Designing a minibinder against a Methanohalophilus UPF0292 protein

The starting design is an 80-residue helical minibinder that lays its first helix across the UPF0292 protein SAMN04515625_1827 from Methanohalophilus. Every structure and every effect on binding described here comes from computational prediction, and none has been measured.

Target sequence: MSSFLNNSSLTPSSMYEIKRRYELLEELRKELIKCSDEGDIILVEGKRDVSSLRSLGIHGIIKKVTHIPLLDLSEKLREMDRCVIILTDWDRRGNMLAEKISTDLEYMDVDVDTSIRNRFVSLVQKEIKDVESLDRHMKKMKDTVLQQY

Starting design: MSEEERERRRRFYEKKASNFERSIERNSHNREVLAEFVRNELAKLYQRLEEEDPELLEKIRRRLEKKLREAEEKIEELEQ

In silico complex, binder last:
């Protein structure tokens, strides 16, 4: 029923909001690309998250949190001396993992950014809960906006 | 704390300030994002620095406040 209501309830205000969210997401994607190109390290949960980010144009260093013990990961990140961007999923487990990783890394004096994750969440949390879906979601929003032109 | 550890912590804060400057500059078109950044990230940084290294706090505060003023000016121009 929700898809039927979505198709029948498009209004100028609703279309403005969809376009606004897409434009903010596109700006955020470009910001993440620039951060990655400048050497910031991105942490994700698994390889499908990596694939999603590569599809979005992120080509710098991406590390998988579940690949090695967190202590070993933290020590390696400390040695790299780069800003670390947390991009775990925003379901319950991903939120808890983001907080745990951020706390542990900051204790080790590793510079951590959670603001980019929070901004993605604010723009998409009603529709997706993971990084793996992000590339397809943005393609869907782009198609919706382009159909209006 | 050893001298080497003090130097690592100073580099950590300088790096974080530089990353905050980059974030502020990138978002010089979005008042809501900047306001949340000030409330959620900048305040925490200042609180930690006040306890650990007030002289460094003053140096970093000047840098970041200059960037925030520049961002606010750009936002005001866009809103007019």
């Amino acid at each position: 029923m929700s898809s039927f209501l979505n198709n029948s309830s498009l209004t100028p205000s609703s279309m403005y909001e969809i376009k606004r969210r897409y434009e903010l997401l596109e700006e955020l994607r470009k910001e993440l690309i620039k951060c990655s190109d400048e050497g910031d390290i991105i942490l994700v949960e698994g390889k499908r998250d990596v694939s999603s980010l590569r599809s979005l144009g992120i080509h710098g260093i991406i590390k998988k949190v579940t690949h090695i013990p967190l202590l070993d990961l933290s020590e390696k990140l400390r040695e790299m001396d780069r800003c670390v961007i947390i991009l775990t999923d925003w379901d319950r487990r991903g939120n808890m993992l983001a907080e745990k990783i951020s706390t542990d890394l900051e204790y080790m004096d590793v510079d951590v950014d959670t603001s980019i994750r929070n901004r993605f969440v604010s723009l998409v949390q009603k529709e997706i809960k993971d990084v793996e879906s992000l590339d397809r979601h943005m393609k869907k929003m782009k198609d919706t906006v382009l159909q209006q032109y | 704390m050893s001298e080497e550890e003090r130097e690592r912590r100073r580099r950590f804060y300088e790096k974080k300030a530089s990353n905050f400057e980059r974030s502020i500059e990138r978002n010089s078109h979005n008042r809501e994002v900047l306001a949340e950044f000030v409330r959620n990230e900048l305040a925490k940084l200042y609180q930690r620095l006040e306890e650990e290294d007030p002289e460094l706090l003053e140096k970093i505060r000047r840098r970041l406040e200059k960037k925030l003023r520049e961002a606010e000016e750009k936002i005001e121009e866009l809103e007019q």

Along helix 1, binder R9 pairs with target D109, and binder F12 rests on target D109, V110 and D111. Binder K15 reaches target D81, while binder K16 and N19 meet target D111. Farther along, binder R22 and R26 share target E38. Helix 2 sets V33 against target R119. Each step alters the best design so far, called the parent sequence.

1. V33M swaps the helix 2 valine that leans on target R119. Predicted binding is essentially unchanged, and the parent sequence stays. Methionine keeps that contact and also reaches target L24 and L28, but the added hydrophobic contact brings no evident benefit.

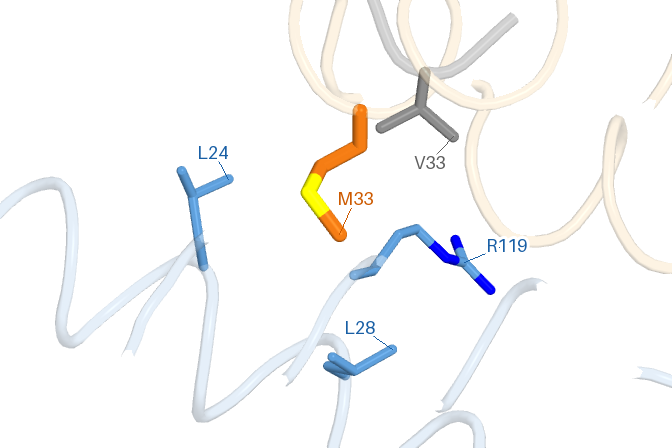
Binder swap V33M, with the old side chain in gray, the new one in orange, and target L24, L28 and R119 in blue. Here and below, any dashes link polar atoms that lie close in one sampled model; the text follows the consensus of the predictions, so the two can differ.

2. N30W replaces a binder loop asparagine that only grazes target L24. The swap is predicted to weaken binding and is dropped. The variant has no reliable placement on the target, perhaps because the bulky indole ring is hard to fit beside this loop.

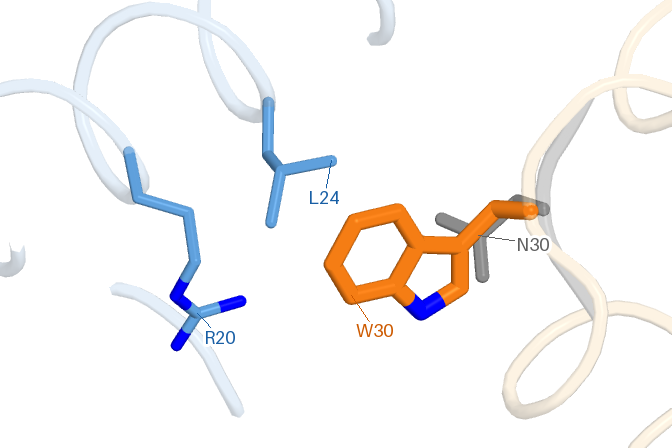
Binder swap N30W, overlaid on the parent's pose, with target R20 and L24.

3. R11Y and N30L come together. Binder R11, in helix 1, has no lasting target partner, and N30 sits at the edge of target L24. Predicted binding holds level, so neither is kept. Y11 hydrogen-bonds to target D81, and L30 rests against target E27. Leucine may fit more easily than tryptophan, though its own effect is not isolated.

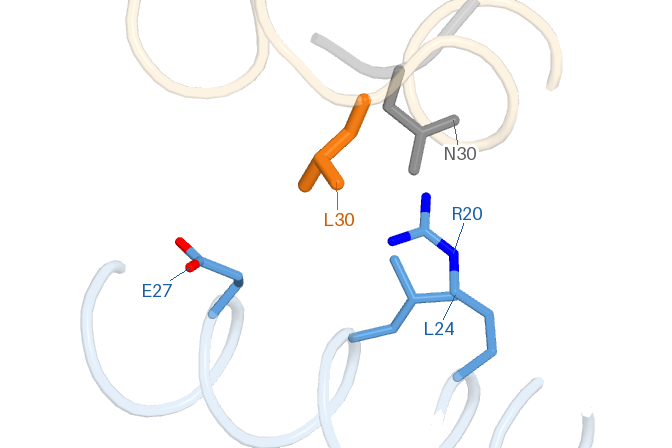
Binder swap N30L with target R20, L24 and E27.

4. R22Q changes the helix 1 arginine that forms salt bridges with target E38 and D40. Weaker binding is predicted, and arginine stays. No dependable bound arrangement emerges. Glutamine can hydrogen-bond but is shorter and uncharged, which suggests that these carboxylates call for charge, reach or both.

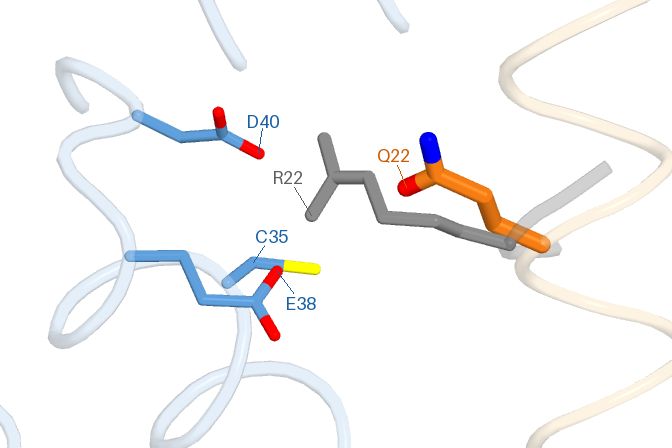
Binder swap R22Q with target C35, E38 and D40.

5. E41R reverses the charge of a helix 2 glutamate that brushes target T114. This is predicted to weaken binding, and the parent sequence stands. The variant's position is uncertain, so contacts cannot explain why arginine fares poorly near such an acidic surface.

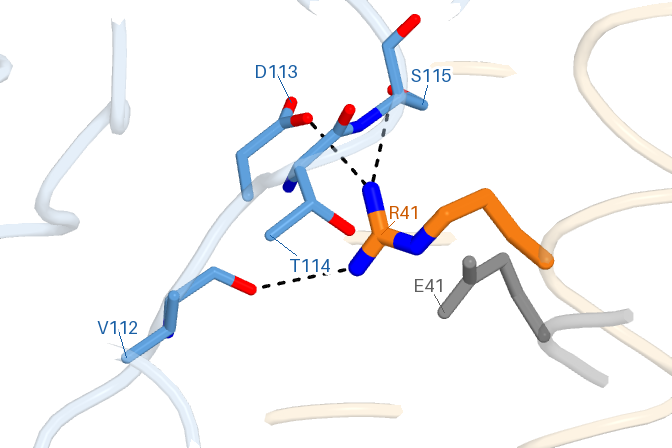
Binder swap E41R with target V112, D113, T114 and S115.

6. N27Y replaces a helix 1 asparagine that hydrogen-bonds to target R119. The prediction is for weaker binding, so the swap is set aside. The binder no longer settles convincingly on the target; a large ring may not fit where the small amide does.

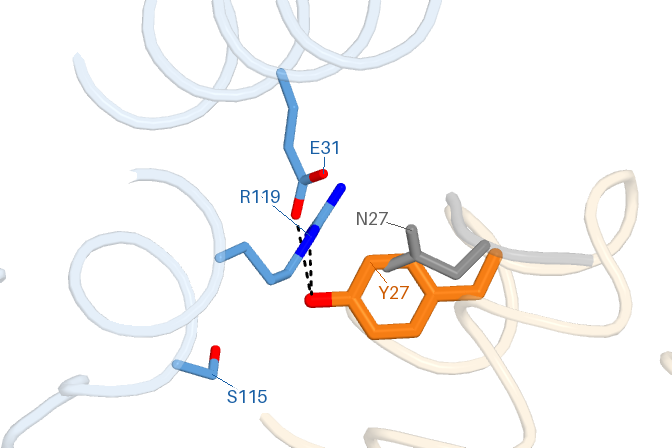
Binder swap N27Y with target E31, S115 and R119.

7. K16Y alters the helix 1 lysine that lies against target D111, forms a salt bridge with it and hydrogen-bonds to the backbone of target V112. Tyrosine is predicted to weaken binding and is not kept. There is no trustworthy pose to inspect, but losing the positive charge beside D111 is a plausible cause.

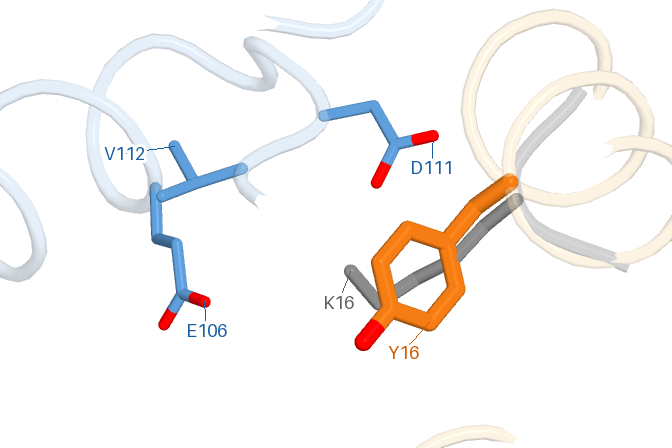
Binder swap K16Y, overlaid on the parent's pose, with target E106, D111 and V112.

8. H29R swaps a binder loop histidine that hydrogen-bonds to target E27. It makes little difference to predicted binding, and the parent sequence remains. R29 finds no stable partner, and contacts shift elsewhere. Binder R11 replaces R9 in pairing with target D109, binder K15 reaches that residue's backbone, and binder R22 pairs with target D111, while binder F12 leaves target D109 and V110. The gains and losses may roughly cancel.

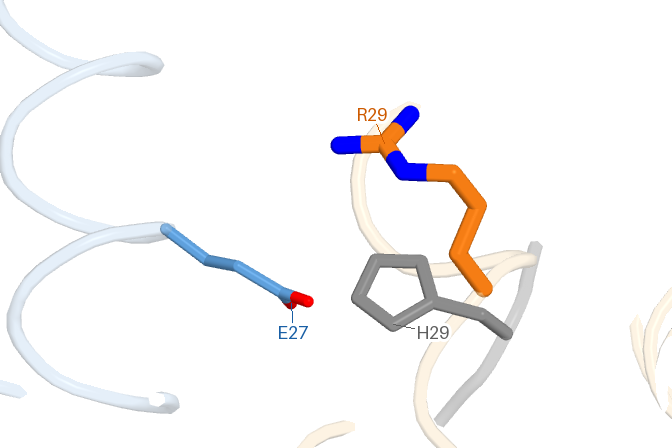
Binder swap H29R with target E27.

9. N19R changes the helix 1 asparagine that touches target C83 and hydrogen-bonds to target D111. The swap is predicted to strengthen binding greatly, and this variant becomes the parent sequence. R19 lies against target C83, D111 and D113, forms salt bridges with those aspartates and hydrogen-bonds to the backbone of target V112. A long side chain with a broad, positive tip appears to suit this acidic loop, outweighing the lost links from binder K15 to target D81 and binder R22 to target D40.

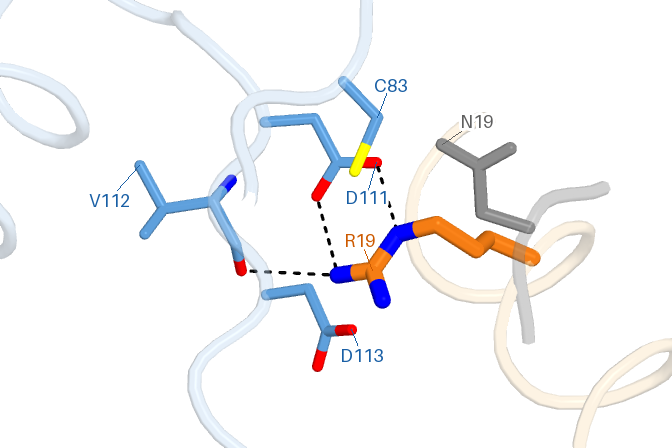
Binder swap N19R with target C83, D111, V112 and D113.

10. S23K, one turn along helix 1, replaces a serine in faint contact with target E31. Stronger binding is predicted, and K23 joins the parent sequence. The lysine forms a salt bridge with target D113 and a hydrogen bond with target S115, probably helping by extending the charge match. Elsewhere, binder K44 pairs with target E106, and binder E32 parts from target R20. Binder R19 loses its packing against target D113, while binder E41 nears that like charge and stops packing against target S115.

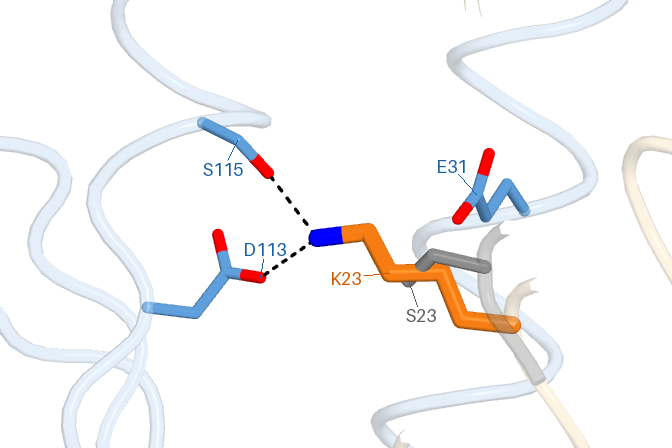
Binder swap S23K with target E31, D113 and S115.

11. Y13F in helix 1 and E72M in helix 3 together change binder residues that make no consistent contact with the target. The pair is predicted to strengthen binding, and both are carried forward. Neither new side chain engages the target steadily, so contacts do not explain the gain. An effect on the binder's own fold is possible, but neither swap can be credited alone.

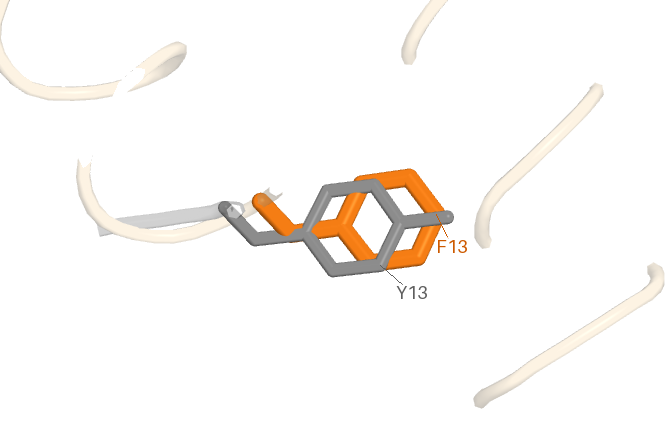
Binder swap Y13F, with no target residue near enough to draw.

12. K16P replaces the helix 1 lysine that still lies against target D111 and pairs with its charge. Binding is predicted to weaken sharply, so lysine stays. The complex cannot be modelled with confidence. Like tyrosine, proline removes the charge; it also lacks the backbone NH used in helical hydrogen bonding, which may add to the damage.

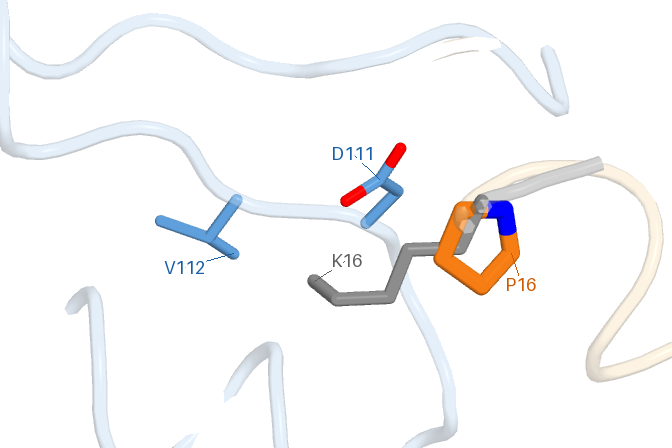
Binder swap K16P, overlaid on the parent's pose, with target D111 and V112.

13. K15V swaps a helix 1 lysine that, in the present parent sequence, holds target D81 by a salt bridge and a hydrogen bond to its backbone. This is predicted to weaken binding greatly and is discarded. Valine keeps no regular contact with the target. Being short and uncharged, it probably leaves the binder without a tether to this loop.

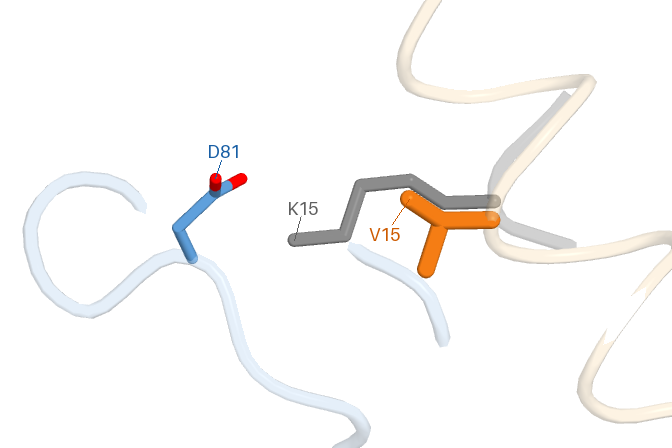
Binder swap K15V with target D81.

14. E41N neutralizes the helix 2 glutamate, which now hydrogen-bonds to target S115 while sitting near the negative charge of target D113. Predicted binding weakens, and glutamate is retained. N41 only skims S115. Binder R19 regains its bond to the backbone of target V112, and binder K23 pairs with target E31 but approaches the positive target R119. Since arginine also fares poorly, glutamate seems to suit this position, though the lost S115 bond could account only for the present result.

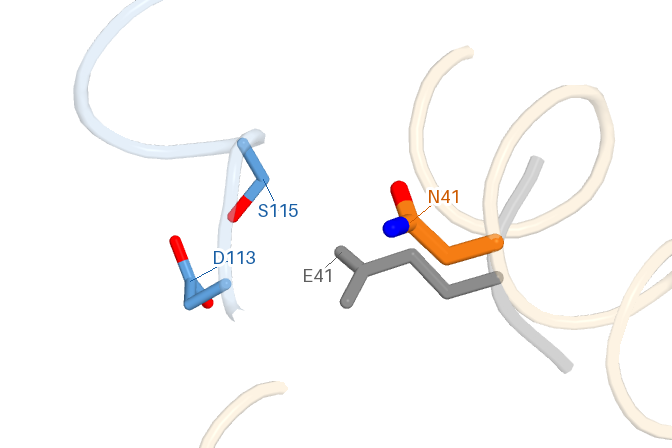
Binder swap E41N with target D113 and S115.

15. F12K replaces the helix 1 ring that covers target D109, V110 and D111. The swap is predicted to weaken binding and is left out. K12 hydrogen-bonds to the backbone of target D109, and binder R26 comes to rest on target E31. These apparently fail to repay the loss of broad packing, even with a positive charge added among aspartates.

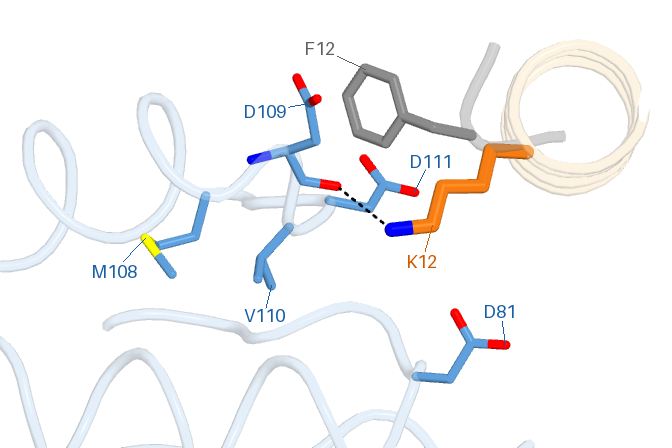
Binder swap F12K with target D81, M108, D109, V110 and D111.

16. R19F changes the helix 1 arginine that rests on target C83 and D111 and forms salt bridges with target D111 and D113. Much weaker binding is predicted, and the parent sequence is unchanged. No well-defined pose results. Phenylalanine offers packing surface, but presumably leaves the aspartates without a needed partner.

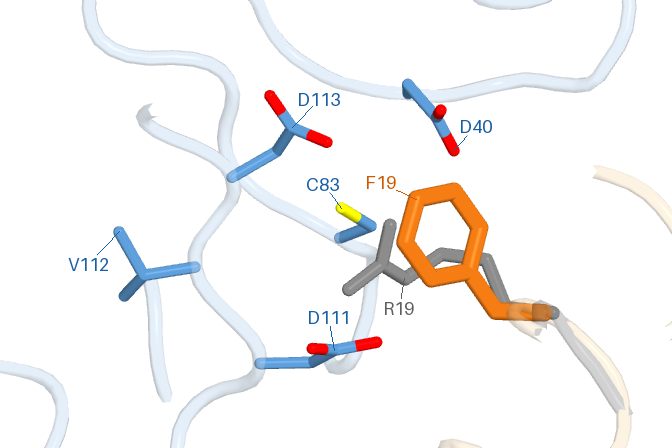
Binder swap R19F, overlaid on the parent's pose, with target D40, C83, D111, V112 and D113.

17. R19M swaps the same arginine, with its contacts to target C83, D111 and D113, for a flexible, neutral chain. This too is predicted to weaken binding severely, so arginine remains. The binder's placement is again uncertain. Arginine outperforms asparagine, phenylalanine and methionine, suggesting that its charged, hydrogen-bonding tip supplies something that bulk or length alone cannot.

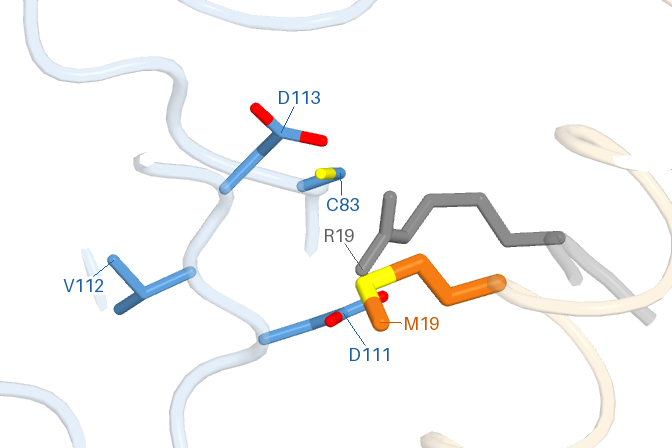
Binder swap R19M with target C83, D111, V112 and D113.

The best design overall carries N19R, S23K, Y13F and E72M. It is predicted to bind far more strongly than the starting design, and its interface is modelled with confidence.

Final design: MSEEERERRRRFFEKKASRFERKIERNSHNREVLAEFVRNELAKLYQRLEEEDPELLEKIRRRLEKKLREAMEKIEELEQ

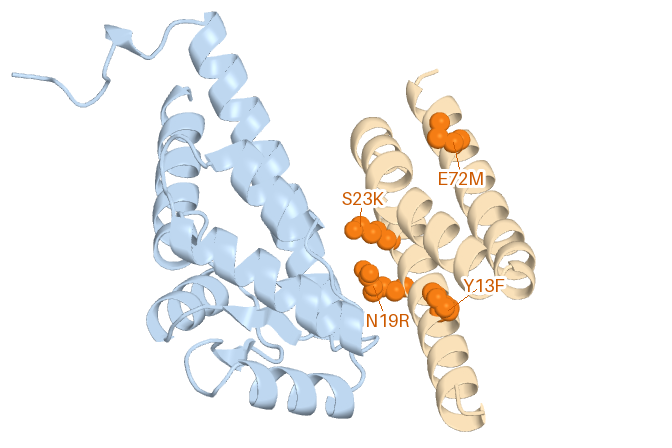
The whole final complex, with the target in pale blue, the binder in pale orange and side chains that differ from the start as orange spheres.

The predictions favor a binder that presents long, positive side chains along one helix to the target's acidic surface. Arginine at binder position 19, spanning target D111 and D113, has the clearest support. Around it, the favored pairings are binder K15 with target D81, binder K16 with target D111, binder R22 with target E38, and binder K23 with target D113. The final model also pairs binder R9 and R48 with target D109, and binder R26 with target E38, although no swap tests them.

Positive charge is not favored everywhere. Binder position 12 does better with phenylalanine over target D109 to D111 than with lysine, and position 41 does better with glutamate near target S115 than with arginine or asparagine. Binder F13 and M72 are favored as a pair, despite lacking steady target contacts. The predictions argue against trading the charge-paired residues at binder positions 15, 16, 19 and 22 for neutral ones, putting proline in the middle of the contact helix, or placing large aromatic rings at positions 27 and 30.